Engineer: The target is profilin from Anopheles: MTSAAGVSKEEVAKIVQGFDKTELLTSGGVTLAGQRYIYLSGTDRVIRAKLGKTGVHCMKTQQAVIVSIYEEPVQPQQAASIVEKLGDYLITCGY

The starting antibody Fv, with its heavy chain (HC) and light chain (LC) each numbered sequentially, is: VH: EVQLVQSGAEVKKPGESLKISCKGSGYAFTFYSLGWVRQMPGKGLEWMGIIYPRKSETRYSPSFQGQVTISADKSISTAYLQWSSLKASDTAMYYCARARFSSYGFDFWGQGTLVTVSS VL: DIVMTQSPDSLAVSLGERATINCKSSQSIYDEDFKGDRLAWYQQKPGQPPKLLIYWASLRASGVPDRFSGSGSGTDFTLTISSLQAEDVAVYYCQQDRNGRVTFGQGTKVEIK

Predicted complex (target, then binder):
Amino acid sequence: MTSAAGVSKEEVAKIVQGFDKTELLTSGGVTLAGQRYIYLSGTDRVIRAKLGKTGVHCMKTQQAVIVSIYEEPVQPQQAASIVEKLGDYLITCGY
Amino acid sequence: EVQLVQSGAEVKKPGESLKISCKGSGYAFTFYSLGWVRQMPGKGLEWMGIIYPRKSETRYSPSFQGQVTISADKSISTAYLQWSSLKASDTAMYYCARARFSSYGFDFWGQGTLVTVSS
Amino acid sequence: DIVMTQSPDSLAVSLGERATINCKSSQSIYDEDFKGDRLAWYQQKPGQPPKLLIYWASLRASGVPDRFSGSGSGTDFTLTISSLQAEDVAVYYCQQDRNGRVTFGQGTKVEIK
Repeated sequence: MTSAAGVSKEEVAKIVQGFDKTELLTSGGVTLAGQRYIYLSGTDRVIRAKLGKTGVHCMKTQQAVIVSIYEEPVQPQQAASIVEKLGDYLITCGY
Repeated sequence: EVQLVQSGAEVKKPGESLKISCKGSGYAFTFYSLGWVRQMPGKGLEWMGIIYPRKSETRYSPSFQGQVTISADKSISTAYLQWSSLKASDTAMYYCARARFSSYGFDFWGQGTLVTVSS
Repeated sequence: DIVMTQSPDSLAVSLGERATINCKSSQSIYDEDFKGDRLAWYQQKPGQPPKLLIYWASLRASGVPDRFSGSGSGTDFTLTISSLQAEDVAVYYCQQDRNGRVTFGQGTKVEIK
């Protein structure tokens, strides 16, 4: 899974694995398009990281992983609420 | 759509064991955690604990640690609350509730299971 | 654990009037990682399970009318019903989940005056 912005399959795979093995992300951070974000917190369903004013909120659904990048003035709980509403919708739809 | 269906009312005597259930449907059971909440007759809500079904990790309120067992069988999307020896003071309504992802804002609740313990 | 204290224990409000319920935590429930207070409000009508109204102190849950709003920060929180309706007669509970353990306030009964 790659894009014009340079997010690689390897980067996405590491995030997906990190929901079950947090040590993959706590020592090396969360990398997206070559940019390394400092790991903040996570569960088996949610991964959060930041770099300066930029935050990352990832959520695992049944068949998908939502990766959201947000910047100030958007606050982390606002980003979480938005991503989790989308995740709830996808889960309800079977994804 | 999302439903939490609890087992039926129970009438028990002190000293008996009991296991009540909460079956989730309409969502991916292992992707959400479930809490158990007690409400004694005419009283408020008391959180008993929570289970994360994917890894079967539990967390208990200090008041209920060692008093009950919370468990789940993810193959049938069901959580359980269990007593080894009931007391009259266990008479209450027991709710299961699904937690949101990043906070324990319980967004869906079961209908409740009334447990009556009397001699 | 963090004790949640509501006030008043009960209140009577005329239809269409404003109802205000306060909730105080024994210590801060602010989450530095989420930059938000880990506070929820529930409504419980007789014979029914609780219903989530507010989470993250001020965000309304799906399907909750605009007349319900949450405010406050740190240790002091408020649920406001801007124009009380007959169907709002219920007991209201606040709830925190800081540090992965949950406690509820004792509840506030709202009645029609």

Analyst: All the structures and outcomes here are computed predictions, with no experimental confirmation.

Engineer: The first design swaps HC tyrosine 32 to isoleucine and LC aspartate 33 to leucine. Is it or the starting design predicted to bind more tightly?

Analyst: The starting design. HC Tyr32 hydrogen-bonds to target Asp88 and rests against Ile91, while LC Asp33 makes a backbone hydrogen bond with target Arg48. The variant has no reliable modelled placement. Losing the hydroxyl or the negative charge near Arg48 could be responsible.

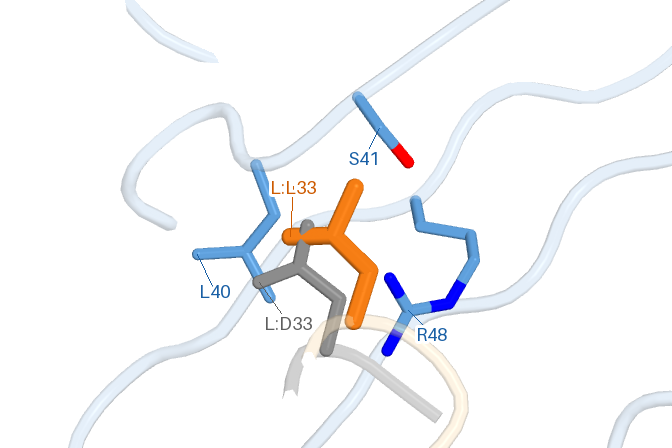
LC aspartate 33 to leucine near target Leu40, Ser41 and Arg48, with the old side chain gray, the new one orange and target residues blue. Throughout, dashed lines are the polar contacts of just the one model drawn; the description keeps to bonds found in a majority of the models.

Engineer: What is your estimate for HC serine 33 to alanine with LC phenylalanine 34 to glycine?

Analyst: Binding weakens, by this estimate. HC Ser33 only grazes target Arg45, but LC Phe34 lies against target Arg48, Gln77 and Ala80, with a backbone hydrogen bond to Gln77. The variant's position is uncertain. I suspect glycine, which removes the ring and may loosen the loop, though the swaps aren't separated.

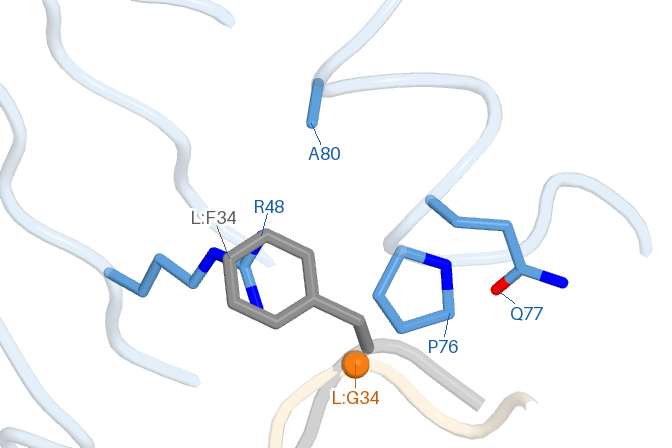
LC phenylalanine 34 to glycine, with target Arg48, Pro76, Gln77 and Ala80.

Engineer: Does HC tyrosine 32 to methionine with LC tryptophan 56 to serine retain less affinity than the starting design?

Analyst: Yes, it is predicted to retain less, and it finds no convincing fit. Methionine cannot replace the hydroxyl that HC Tyr32 offers target Asp88, and serine is probably too small to cover target Gln77 as LC Trp56 does.

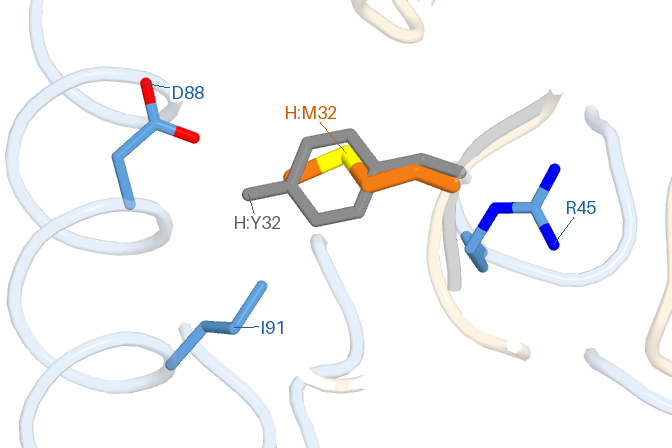
HC tyrosine 32 to methionine, with target Arg45, Asp88 and Ile91.

Engineer: Take HC tyrosine 52 to tryptophan, HC arginine 54 to asparagine and LC phenylalanine 34 to glutamine. Should I expect binding to be kept, gained or lost?

Analyst: Expect a loss. HC Tyr52 hardly reaches target Arg45, but the other swaps remove the charge behind HC Arg54's salt bridge to target Asp20, and the LC Phe34 ring. With no dependable structure, I can't divide the blame.

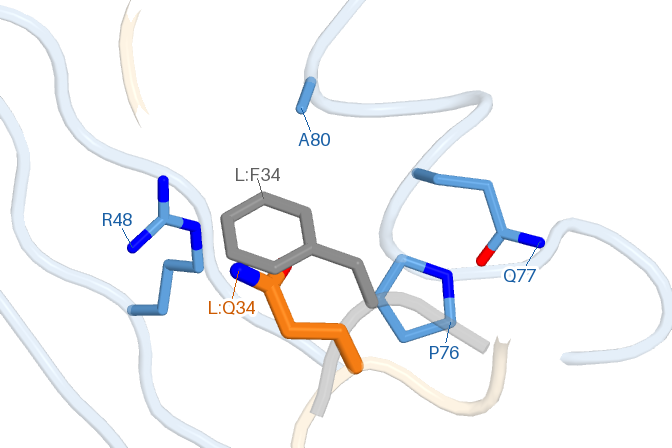
LC phenylalanine 34 to glutamine, with target Arg48, Pro76, Gln77 and Ala80.

Engineer: Would HC arginine 54 to lysine make the binder better?

Analyst: Probably, yes, and by a large predicted margin. In this CDR-H2 position, arginine bridges to target Asp20 and only leans on Asp44. Lysine gives up Asp20 and forms a salt bridge with Asp44, although target Lys60 remains a nearby like charge. I infer that the shorter side chain places its charge better for Asp44.

Elsewhere, HC Tyr32 settles against target Asp88, while HC Phe31 loses touch with target Lys60 and HC Phe101 with target Ile91. This becomes the best design so far, and Lys54 carries forward.

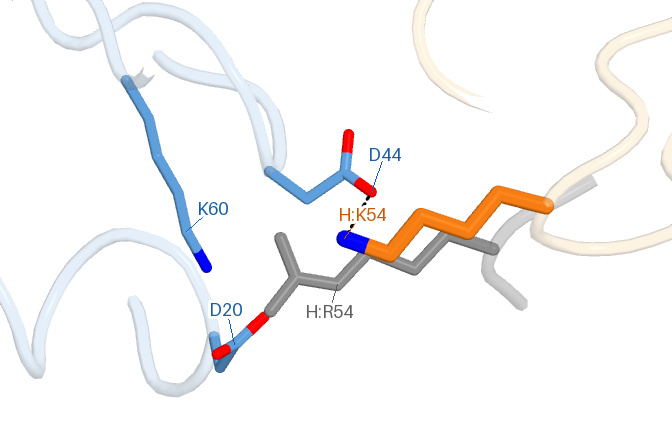
HC arginine 54 to lysine, with target Asp20, Asp44 and Lys60.

Engineer: Compare HC arginine 98 to tyrosine plus LC tryptophan 56 to glutamine with the best design so far. Which is predicted to bind more tightly?

Analyst: The best design so far, by a long way. HC Arg98 only brushes target Asp88, though its charge may help there or support its own loop. Glutamine lacks the broad face LC Trp56 presents to target Gln77. The variant can't be placed with confidence, so both explanations are tentative.

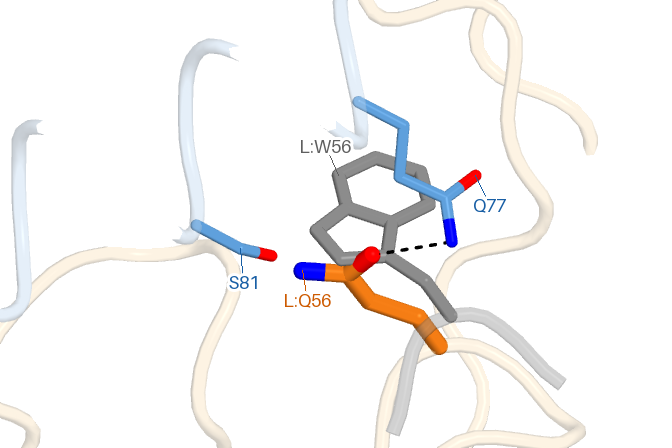
LC tryptophan 56 to glutamine, with target Gln77 and Ser81.

Engineer: Does LC phenylalanine 34 to asparagine strengthen, weaken or preserve binding?

Analyst: It weakens it greatly, by this estimate, and leaves no trustworthy binding position. This swap stands alone, so the CDR-L1 side chain itself matters. Asparagine could in principle keep the backbone bond to target Gln77, which suggests the ring's packing against Arg48, Gln77 and Ala80 is what it misses.

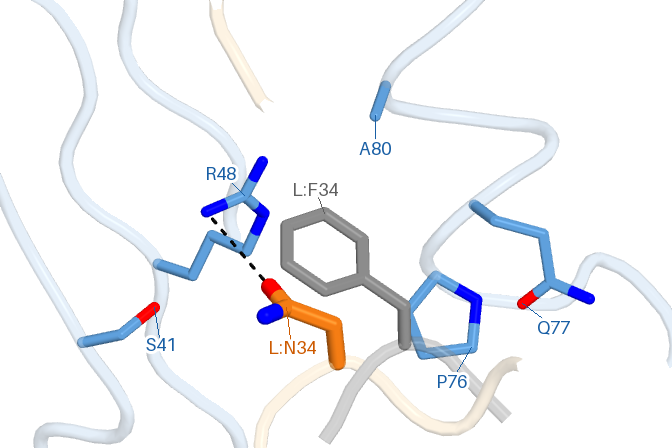
LC phenylalanine 34 to asparagine, with target Ser41, Arg48, Pro76, Gln77 and Ala80.

Engineer: Now three HC swaps: tyrosine 32 to asparagine, lysine 55 to histidine and phenylalanine 101 to tyrosine. Does that design retain less affinity?

Analyst: Yes, far less in the prediction, with no settled placement. Three contacts are disturbed together: HC Tyr32 with target Asp88 and Ile91, HC Lys55 with target Asp44, and HC Phe101 with target Arg45, Met59 and Glu84. Asparagine may be too short, histidine is mostly uncharged, and the added hydroxyl may not fit.

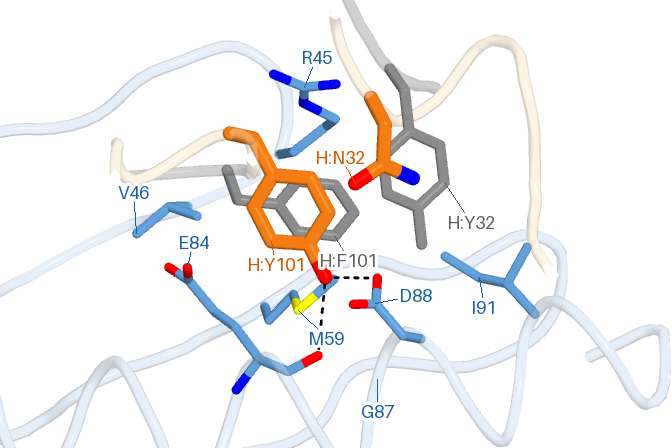
HC phenylalanine 101 to tyrosine and tyrosine 32 to asparagine, with target Arg45, Met59, Glu84, Asp88 and Ile91.

Engineer: Is HC tyrosine 32 to phenylalanine with HC phenylalanine 101 to tryptophan expected to keep, gain or lose binding?

Analyst: It is likely to lose binding. HC Phe32 still lies against target Asp88 and Ile91, but the hydrogen bond goes with the hydroxyl. HC Trp101 keeps the old contacts and adds target Ile91. HC Arg100 also moves its salt bridge from target Asp88 to Glu84, and HC Phe31 stops packing against target Arg45. The extra bulk evidently doesn't make up for the losses, and may cause some.

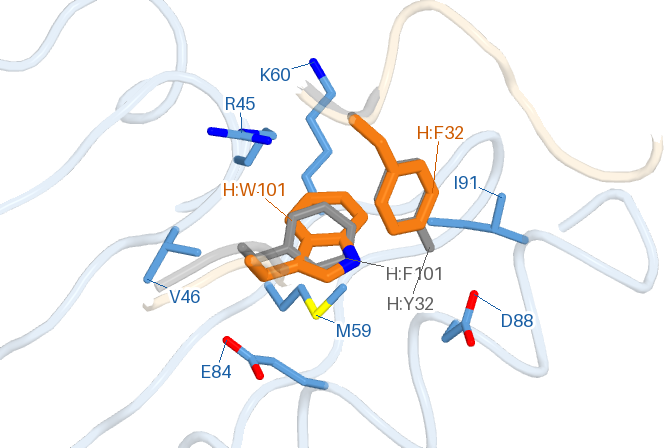
HC phenylalanine 101 to tryptophan and tyrosine 32 to phenylalanine, with target Arg45, Met59, Glu84, Asp88 and Ile91.

Engineer: Would HC phenylalanine 31 to leucine, HC phenylalanine 101 to aspartate and LC phenylalanine 34 to asparagine improve the binder?

Analyst: Probably not; predicted binding is much worse, and no clear complex emerges. HC Phe31 normally covers target Arg45, Thr61, Gln62 and Ile91, which leucine may not manage. HC Asp101 would put a negative charge by target Glu84. But LC Asn34 is very costly alone, so this says little about the other two.

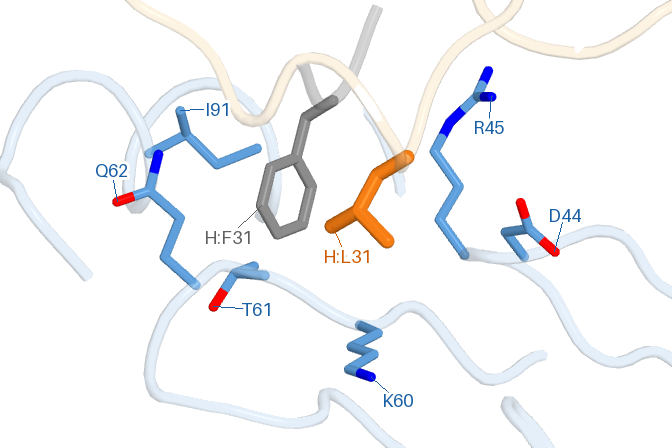
HC phenylalanine 31 to leucine, with target Arg45, Thr61, Gln62 and Ile91.

Engineer: Consider HC phenylalanine 31 to isoleucine, tyrosine 52 to tryptophan and lysine 54 to aspartate. Does that or the best design so far bind more tightly in the prediction?

Analyst: The best design so far, by a wide margin. There, HC Tyr52 hydrogen-bonds to and packs against target Asp44 and Arg45, which tryptophan may disrupt. HC Asp54 would replace attraction to Asp44 with repulsion, and HC position 31 loses its ring. The variant's placement is too uncertain to single out a cause.

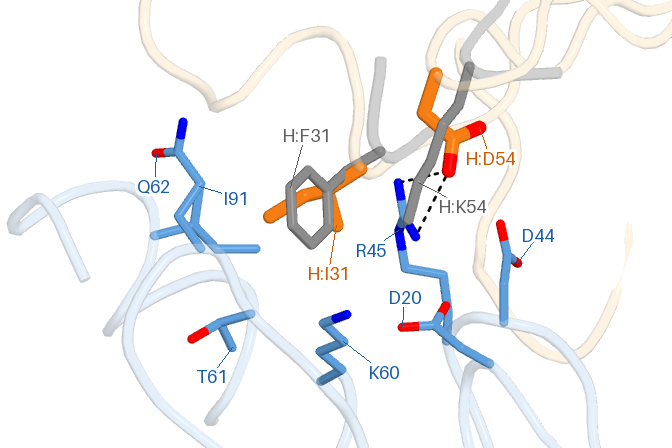
HC phenylalanine 31 to isoleucine and lysine 54 to aspartate, with target Asp44, Arg45, Lys60, Thr61 and Gln62.

Engineer: What do you estimate for HC phenylalanine 101 to threonine with LC phenylalanine 34 to tyrosine?

Analyst: Binding strengthens, by this estimate. HC Thr101 still touches target Arg45, Met59 and Glu84, so that CDR-H3 site apparently needs no ring. LC Tyr34 keeps the packing against target Arg48, Gln77 and Ala80, and the backbone bond. HC Tyr52 loses its packing against target Arg45, and HC Arg100 its bridge to target Asp88. The contacts don't explain the gain, and neither swap can take sole credit. Both carry forward in the new best design so far.

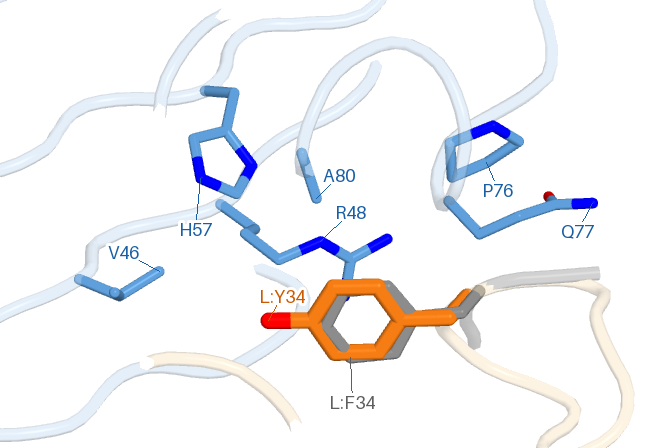
LC phenylalanine 34 to tyrosine, with target Arg48, Pro76, Gln77 and Ala80.

Engineer: Does HC phenylalanine 31 to leucine with HC tyrosine 32 to phenylalanine retain less affinity?

Analyst: Yes, it is expected to retain less. In CDR-H1, Leu31 keeps the backbone bond to target Arg45 and touches Arg45 and Gln62, but no longer reaches Thr61 or Ile91. HC Phe32 again lacks the bond to target Asp88. A new hydrogen bond from HC Thr101 to target Arg45 apparently doesn't compensate.

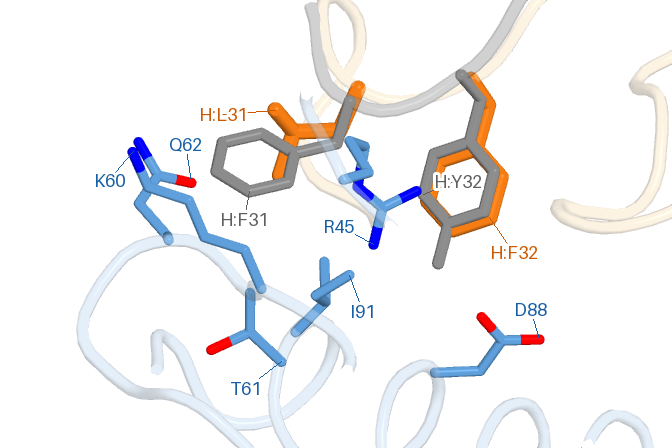
HC phenylalanine 31 to leucine and tyrosine 32 to phenylalanine, with target Arg45, Thr61, Gln62, Asp88 and Ile91.

Engineer: Should HC serine 102 to threonine, HC aspartate 107 to alanine and LC lysine 35 to glutamate keep, gain or lose binding?

Analyst: They are likely to gain binding. HC Thr102 keeps serine's hydrogen bond to target Glu84, and adds a backbone bond and packing there. HC Ala107 makes no lasting contact but removes a negative charge near target Asp88. LC Glu35 stays against target Pro76 and gains a salt bridge to Lys50. LC Asp33 also now packs against target Arg48, and LC Leu59 against target Gln77 and Gln78. Each swap plausibly helps, but none is isolated. All three join the best design so far.

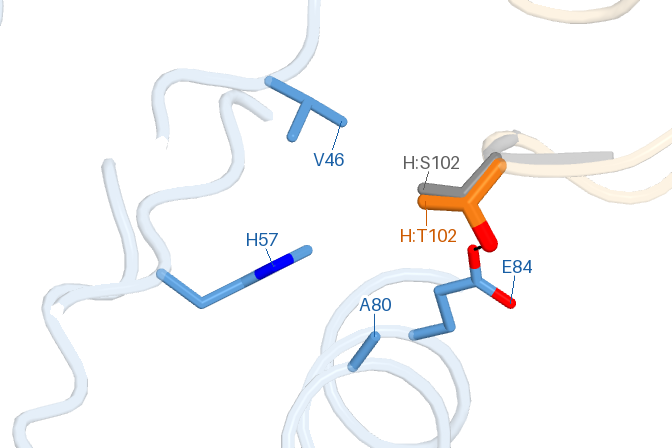
HC serine 102 to threonine, with target Val46, His57, Ala80 and Glu84.

Engineer: Would LC tyrosine 34 to lysine make the binder better?

Analyst: Probably not; it is predicted to be far worse, with no credible placement. Lysine removes the ring lying against target Arg48 and Ala80, and brings a positive charge toward that arginine. Together with the asparagine result, this suggests the site prefers an aromatic side chain.

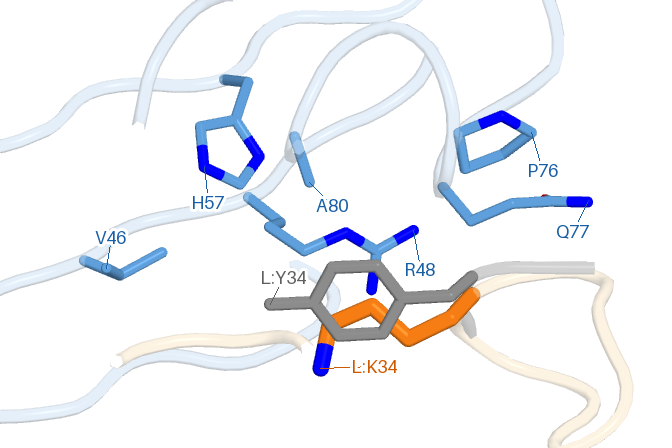
LC tyrosine 34 to lysine, with target Arg48, Pro76, Gln77 and Ala80.

Engineer: Which design is best overall?

Analyst: The one with HC Lys54, Thr101, Thr102 and Ala107, plus LC Tyr34 and Glu35. It is predicted to bind far better than the starting design, with a confidently modelled interface.

Its sequence is: VH: EVQLVQSGAEVKKPGESLKISCKGSGYAFTFYSLGWVRQMPGKGLEWMGIIYPKKSETRYSPSFQGQVTISADKSISTAYLQWSSLKASDTAMYYCARARTTSYGFAFWGQGTLVTVSS VL: DIVMTQSPDSLAVSLGERATINCKSSQSIYDEDYEGDRLAWYQQKPGQPPKLLIYWASLRASGVPDRFSGSGSGTDFTLTISSLQAEDVAVYYCQQDRNGRVTFGQGTKVEIK

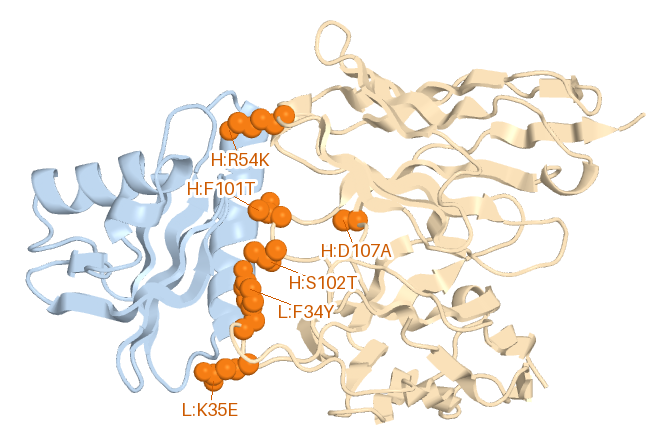
The whole final complex, with the target pale blue, the binder pale orange and side chains that differ from the start as orange spheres.

Engineer: So what does this target want from a binder?

Analyst: The clearest preferences in the predictions come from single swaps: lysine at HC 54, pairing with target Asp44, and an aromatic ring at LC 34, against target Arg48 and Ala80.

On combined swaps, the predictions favor keeping HC Phe31 against target Arg45, Thr61 and Gln62, HC Tyr32 bonded to target Asp88, HC Tyr52 by target Asp44, and LC Trp56 on target Gln77. They also favor threonines at HC 101 and 102 around target Glu84, acidic residues at LC 33 and 35 facing target Arg48 and Lys50, and a neutral HC 107.

Avoid small or charged replacements for the LC 34 ring. More tentatively, avoid losing the HC Tyr32 hydroxyl, adding bulk at HC 101, or putting negative charge beside target Asp44, Glu84 or Asp88.